Designing a minibinder for a gp53-like domain

The surface covered by the binder consisted of exposed strand edges, a neighbouring hydrophobic patch and a long loop. It belonged to a gp53-like domain-containing protein from Enterobacter roggenkampii.

The target sequence, possibly a single domain of that protein, was: MIQWGTVTVPTAGAASATYPLALDLGLAQFCTPIDVSSINNYRVGVATSTKASITLASTNTQSVTGVMWLSIGTIN

The starting minibinder, 79 residues long, was: GEEDEDNVYKNESEMRVKEKDEDKVKKIGEIFKKLTIKVVKEAIKEEFGEDVEIVNVEKEYEKDGDEYIYRVSLTFKKV

Co-folded model of the target and the binder:
């Protein structure tokens, strides 16, 4: 099962997305900032993940609009 | 520099994977690099209506407990 979406990560903060379908076992999680509305050097990481959600975090001094996430896992 | 500010964008993507085999880790890193380039280009086109050219790609990985963390740093320009 592969699931994905986008979220805005606030300045020096975190944002979570709920999976459309809860996982049995999380295997891999991915994120990338895709915001090109201004010239920047965005960095975002996967802070935590659960069977039902992914949490993305940033140390950037600006809000990061448009962070794509993707999660891979098993389902029952 | 001047070229650093003229439509040059940088981002860092991250992937966490549960994997123990270091030989697989290298293969996963190469796949991740290619996937990241494709995903970033397609997602920017879909969300912002922009085409981009990738001008530099750097990758690294590190071990964190039972996981490997992959990071890909892209430098790109709007077309």
């Amino acid at each position: 099962m592969i699931q994905w979406g986008t979220v805005t990560v606030p300045t020096a903060g975190a944002a979570s997305a709920t999976y459309p379908l809860a996982l049995d076992l999380g295997l891999a999680q991915f994120c990338t900032p895709i915001d090109v509305s201004s010239i920047n050097n965005y960095r975002v990481g996967v802070a935590t993940s659960t069977k039902a959600s992914i949490t993305l975090a940033s140390t950037n001094t600006q809000s990061v609009t448009g962070v794509m996430w993707l999660s891979i896992g098993t389902i029952n | 520099g001047e070229e650093d500010e003229d439509n040059v964008y940088k981002n860092e993507s991250e992937m966490r994977v549960k994997e123990k085999d270091e030989d697989k880790v290298k293969k996963i890193g190469e796949i991740f690099k290619k996937l990241t380039i494709k995903v970033v280009k397609e997602a920017i086109k879909e969300e912002f209506g922009e085409d981009v050219e990738i001008v530099n790609v750097e990758k690294e990985y590190e071990k964190d407990g039972d996981e490997y963390i992959y990071r890909v740093s892209l430098t790109f320009k709007k077309v």

All structures and binding effects described here were computed and would need confirmation by experiment.

The binder's first strand formed backbone hydrogen bonds with target Leu27, Gln29, Cys31 and Tyr42, while its helix lay against target Phe30, Thr32, Ile34, Val36 and Met68. Each mutant was made from the current lead, the best design up to that point.

The predicted binding call for the first replacement, binder Arg16 to Gln, was essentially no change. Arginine, on the first strand, had rested against target Val46 and hydrogen-bonded to its backbone. Glutamine gave up both contacts but kept the backbone pairing with target Gln29, which suggested that the arginine side chain was dispensable.

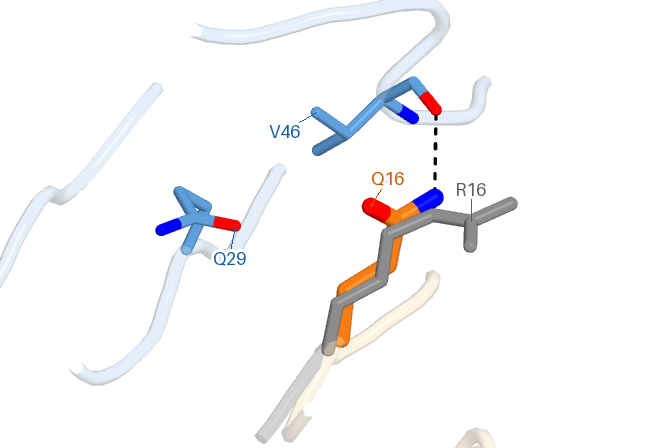
Arg16 to Gln beside target Gln29 and Val46, with the old side chain gray, the new one orange and the target residues blue. The close-ups each come from a single predicted structure, whose polar contacts are dashed; some don't hold up in repeat predictions, and the text doesn't count them.

With Glu5 to Asn and Glu50 to Asp in place, the binder was expected to bind about as before. Both loop positions were peripheral: residue 5 lost a glancing contact with target Ile39, and residue 50 still only brushed target Val36.

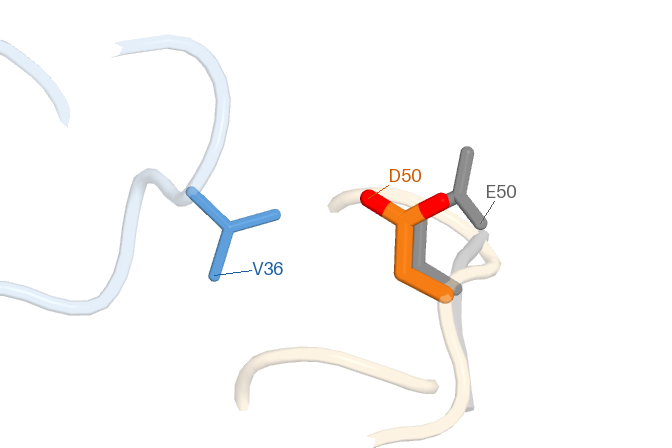
Glu50 to Asp near target Val36.

When Ser13 to Asp and Glu14 to Lys were made together, predicted binding was far worse. On the first strand, serine had touched target Phe30 and hydrogen-bonded to Thr32, while glutamate had bonded to the backbones of target Cys31 and Val46. The mutant could not be placed reliably. Burying a charge beside Phe30 may have been costly, but neither replacement was tested alone.

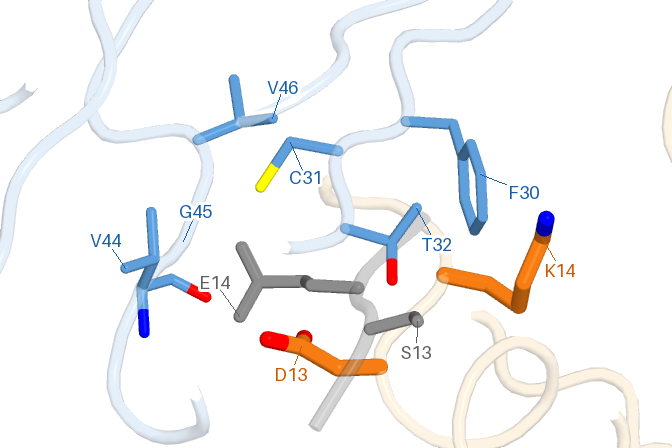
Ser13 to Asp and Glu14 to Lys, with target Phe30 through Thr32 and Val44 through Val46.

For Tyr9 to Val with Phe76 to Met, the computed call was little change. Tyrosine, on the first strand, had covered target Val36, Ser38 and Ile39, whereas valine reached only Val36. On the third strand, methionine only grazed the same Val36 that phenylalanine had leaned on. The lost packing appeared to matter little.

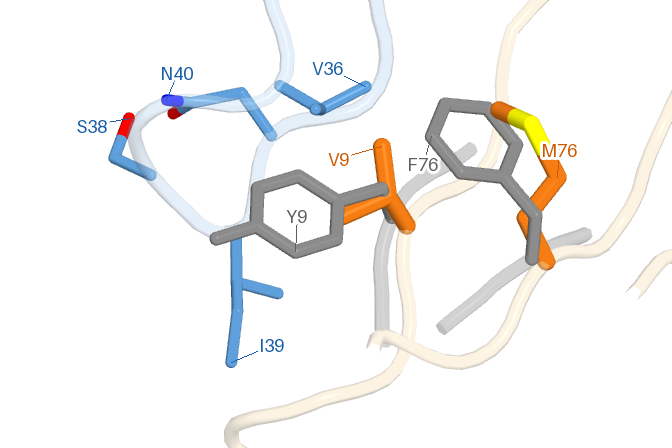
Tyr9 to Val and Phe76 to Met near target Val36, Ser38, Ile39 and Asn40.

Carrying Tyr9 to Ser, the binder was modelled as binding much the same. Serine exchanged the ring's contacts for packing against target Asn40 and a hydrogen bond to its backbone, so a small polar residue also seemed acceptable beside this loop.

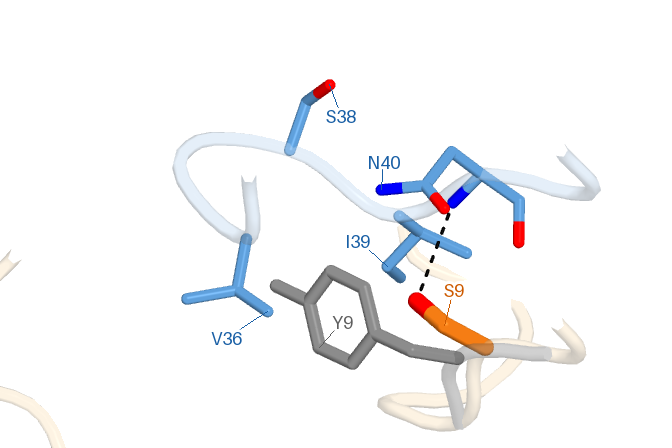
Tyr9 to Ser near target Val36, Ser38, Ile39 and Asn40.

When Met15 was replaced by Gln, the binder was predicted to bind far worse. This first-strand methionine had lain against target Phe30, and without it no dependable complex emerged. Glutamine is similar in length but polar, so the aromatic ring probably needed a nonpolar partner.

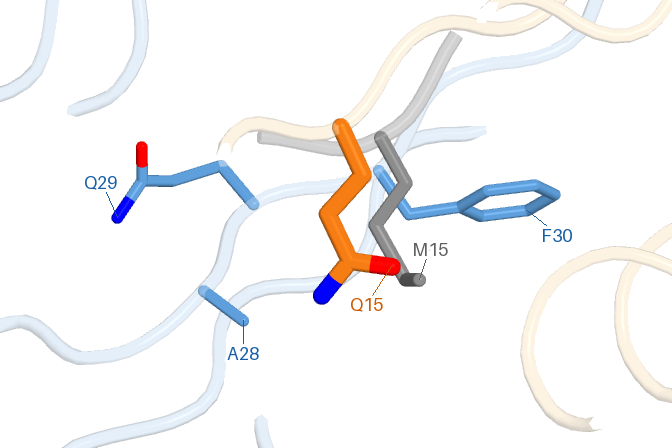
Met15 to Gln, overlaid on the earlier pose, with target Ala28, Gln29 and Phe30.

The predicted call for Glu14 to Asn was a large gain, and this mutant displaced the starting design as the current lead. Asparagine kept the bonds to target Cys31 and Val46 and extended its packing from Gly45 to Val46. Nearby, binder Glu12 gained backbone pairing with target Val44, although a few other strand contacts were lost. A short, neutral amide plausibly suited this strand edge better than a longer, charged side chain.

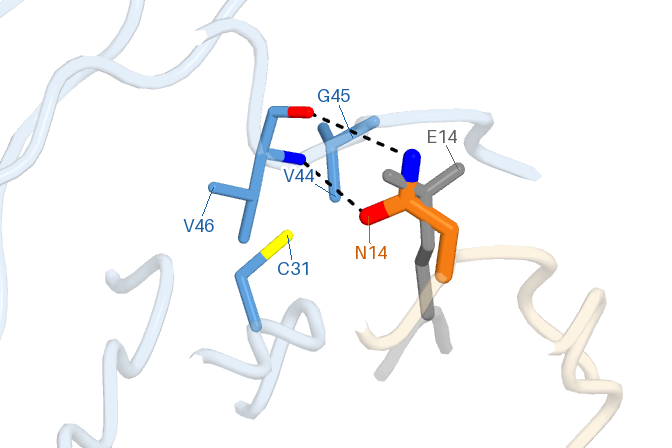
Glu14 to Asn with target Cys31, Val44, Gly45 and Val46.

With Tyr9 to Ala added, expected binding stayed level with the new lead. Alanine retained contact with target Ile39 but lost Ser38 and Val36, including a hydrogen bond to the Val36 backbone. Again the ring seemed optional.

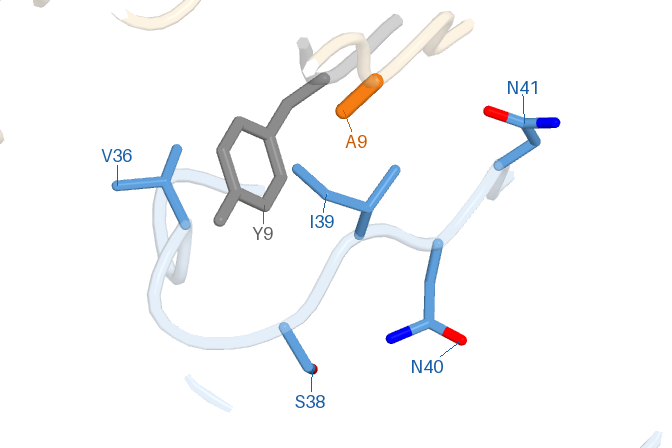
Tyr9 to Ala beside target Val36 and Ser38 through Asn41.

When Glu12 to Gln was combined with Ala43 to Val, computed binding was far worse. The binder shifted, and residue 12 moved its backbone pairing from target Tyr42 and Val44 to Val44 and Val46. Helix residue 43 left target Trp4 for Ile34 and Met68. The bulkier, branched valine may have fitted poorly, but its effect was not isolated.

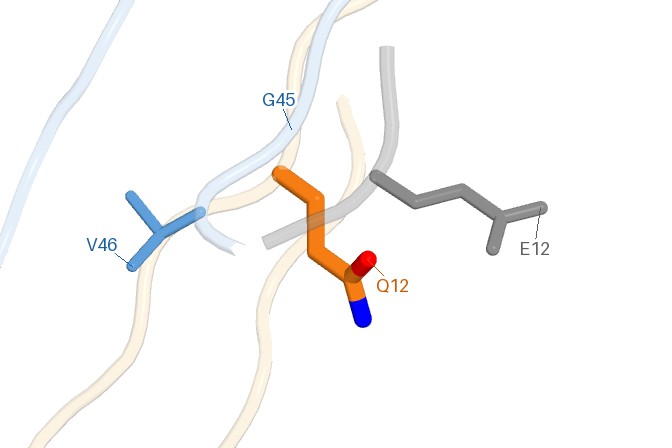
Glu12 to Gln near target Gly45 and Val46, with the old binder overlaid on the new pose.

The modelled call for Tyr9 to Ala with Glu12 to Gln was no appreciable change. Alanine gave up the tyrosine's loop contacts and scarcely reached target Asn40. Glutamine kept the pairing with target Tyr42 and Val44 and hydrogen-bonded to Arg43, so a negative charge beside that arginine appeared unnecessary.

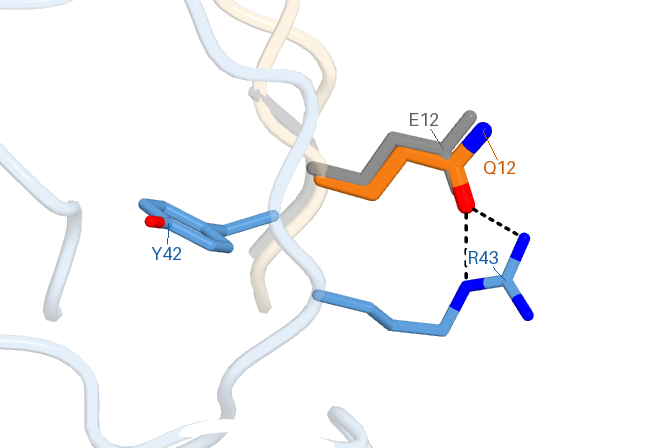
Glu12 to Gln with target Tyr42 and Arg43.

With Lys10 to Pro in place, the binder was expected to bind far worse. Neither residue made more than glancing target contact, but farther along the strand, binder Ser13 lost target Val44 and binder Asn14 lost its pairing with target Cys31. Proline restricts the backbone and lacks an amide hydrogen, so it probably distorted the strand.

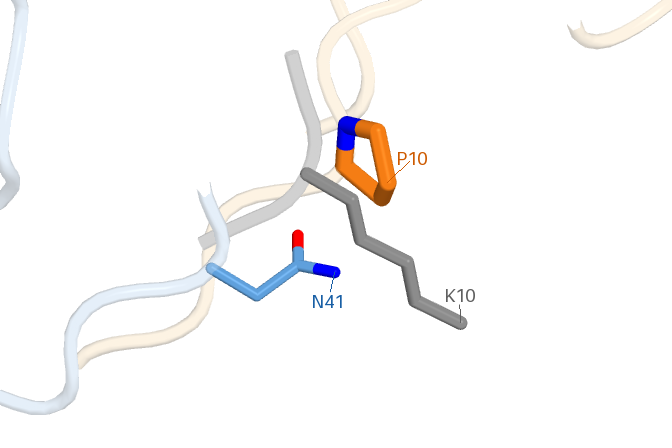
Lys10 to Pro near target Asn41.

When Phe48 was changed to Lys, predicted binding was worse. The ring had projected from the helix onto target Ile34 and Asp35; lysine met Val36 instead, and the binder shifted. A flexible, charged side chain was presumably a poorer cover for this partly hydrophobic loop.

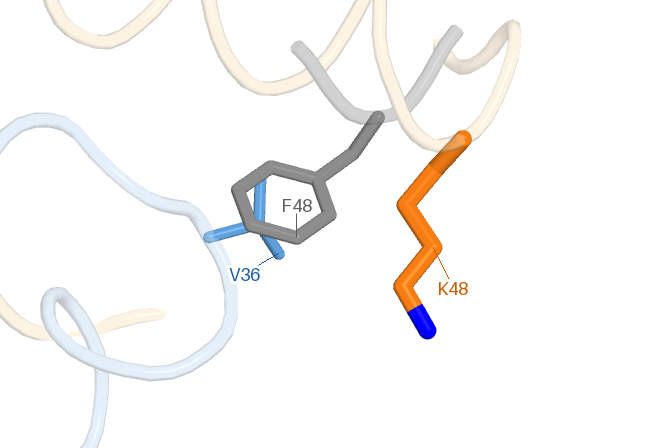
Phe48 to Lys near target Val36, with the old binder overlaid on the new pose.

For Val39 to Gln with Ile44 to Ala, the computed call was a large loss. On the helix, valine had contacted target Trp4, Met68 and Leu70, and isoleucine had contacted target Ile34 and Val36. No convincing bound arrangement remained. Adding polarity at one site while removing bulk at the other likely undermined the helix's hydrophobic face.

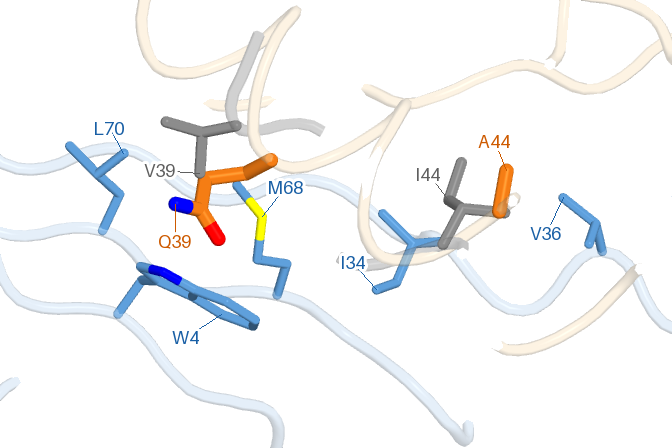
Val39 to Gln and Ile44 to Ala, overlaid on the earlier pose, with target Trp4, Ile34, Val36, Met68 and Leu70.

Bearing Asn14 to Pro, the binder was modelled as binding far worse. Asparagine had paired with target Cys31 and bonded to the Val46 backbone, whereas the mutant's placement was uncertain. Proline cannot donate hydrogen bonds, which probably disrupted the attachment of this strand.

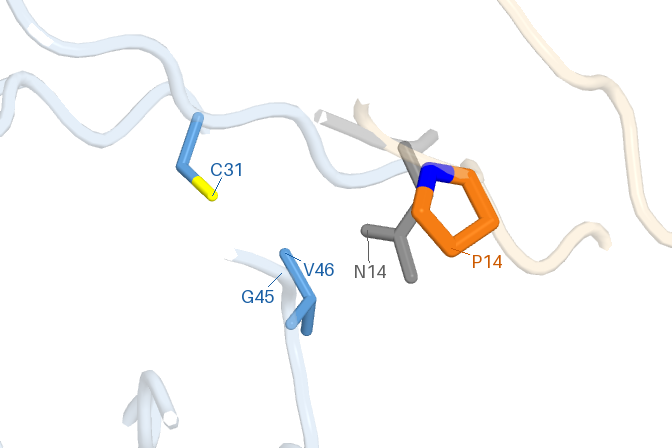
Asn14 to Pro with target Cys31, Gly45 and Val46.

When Val39 to Gln was made alone, the binder was predicted to bind worse. Glutamine kept target Leu70 but lost Trp4 and Met68, consistent with a polar group being ill suited to that patch. The loss was smaller than when Ile44 to Ala accompanied it, implying that binder Ile44 also contributed.

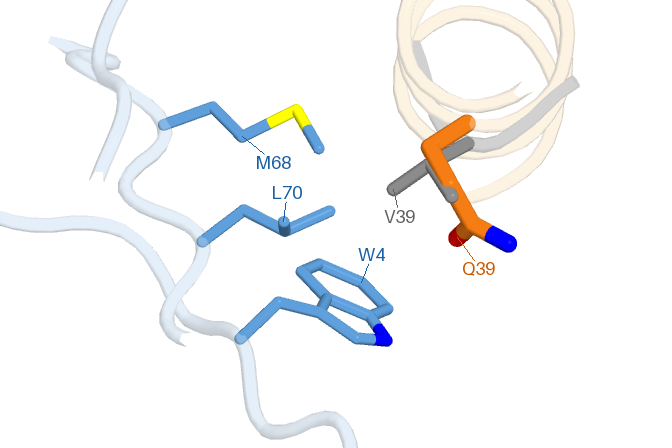
Val39 to Gln with target Trp4, Met68 and Leu70.

The predicted call for Glu12 to Gln with Phe48 to Lys was a large loss. In a shifted pose, residue 12 lost its pairing with target Tyr42 and Val44, and residue 48 again traded target Ile34 and Asp35 for Val36. The pair fared worse than the lysine alone, suggesting that the effect of Gln12 depended on its companion replacement.

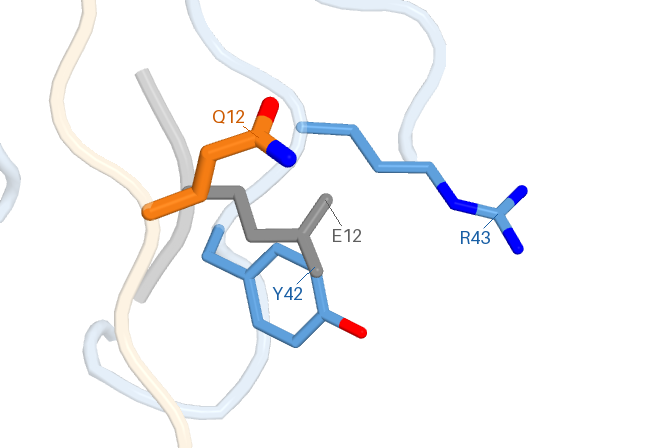
Glu12 to Gln beside target Tyr42 and Arg43.

With Leu74 to Ile and Phe76 to Met on the third strand, expected binding was about the same. Isoleucine added target Phe30 to an existing contact with Thr32, while methionine, like phenylalanine, only skimmed the target loop. Contacts elsewhere were both gained and lost, with no evident net benefit.

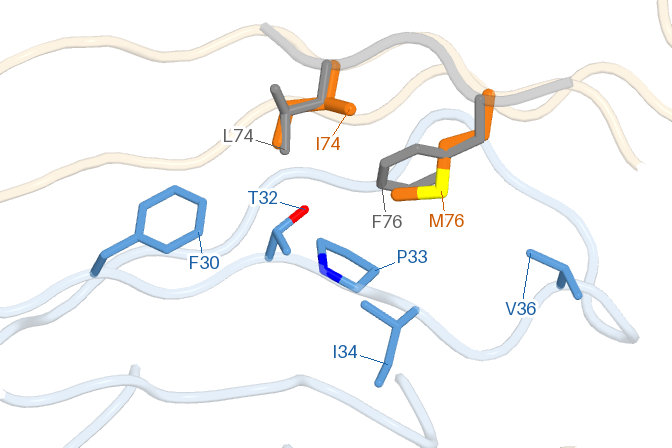
Leu74 to Ile and Phe76 to Met with target Phe30, Thr32, Pro33, Ile34 and Val36.

When Glu12 to Gln was paired with Val40 to Thr, predicted binding was better, and the mutant became the current lead. The first strand slid by about two residues: Gln12 now paired with target Val44 and Val46, and binder Lys10 took over Tyr42 and Val44. Helix residue 40 left target Met68 and only brushed Thr32. Neither replacement could take the credit alone. A similar shift had accompanied the large loss in the Gln12 and Val43 mutant, so the new contacts did not fully explain the gain.

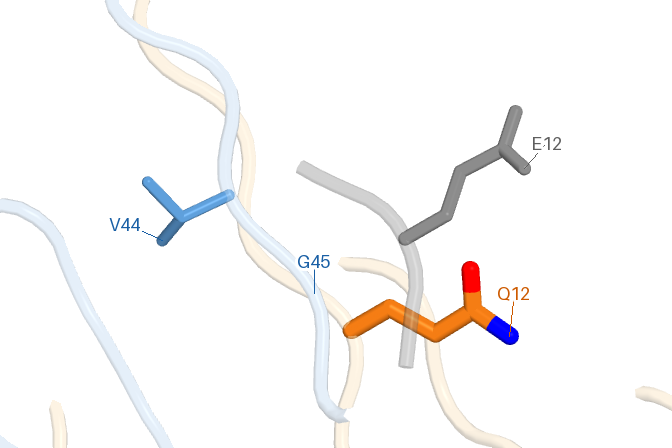
Glu12 to Gln near target Val44 and Gly45, with the old binder overlaid on the new pose.

The computed call for Lys10 to Ala with Glu47 to Asp was no real change, and the lead was retained. Alanine preserved the backbone pairing with target Tyr42 and Val44 and the contact with Arg43. On the helix, the shorter aspartate nearly lost touch with target Ile34, apparently at little cost.

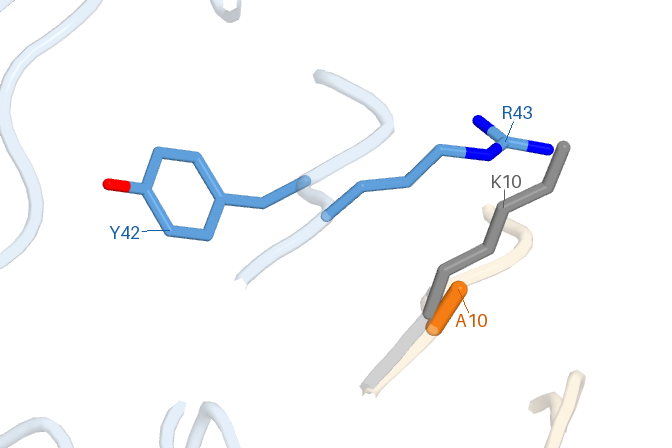
Lys10 to Ala with target Tyr42 and Arg43.

The best design therefore carried Glu14 to Asn, Glu12 to Gln and Val40 to Thr. It had a confidently modelled interface and was predicted to bind far better than the starting design.

Its sequence was: GEEDEDNVYKNQSNMRVKEKDEDKVKKIGEIFKKLTIKVTKEAIKEEFGEDVEIVNVEKEYEKDGDEYIYRVSLTFKKV

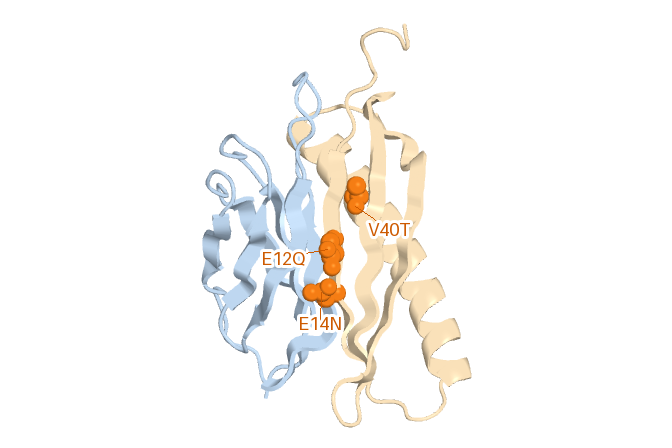
The final complex, with the target pale blue, the binder pale orange and the side chains that differ from the start as orange spheres.

Overall, the predictions favored a binder that paired a strand with the target's exposed backbone and covered the adjoining patch with a largely nonpolar helix face. In the final pose, binder residues 10 and 12 paired along target Tyr42, Val44 and Val46, and residues 14 and 16 with target Gln29 and Leu27. A short, neutral asparagine at binder position 14 gave the clearest gain, while Gln12 appeared in an improved design only together with Thr40.

The predictions also favored keeping methionine at binder position 15, aliphatic side chains at 39 and probably 44, and an aromatic ring at 48. These preferences were tested before the strand slid, but all four residues remained in the interface, against target Ala28, Phe30 and the loop from Ile34 to Ser37. Binder positions 9, 16, 47, 74 and 76 tolerated the replacements tried, as did alanine at 10. The changes to avoid were proline in the pairing strand, polar or charged residues at 15, 39 and 48, and the combinations of Asp13 with Lys14 and Gln12 with Val43.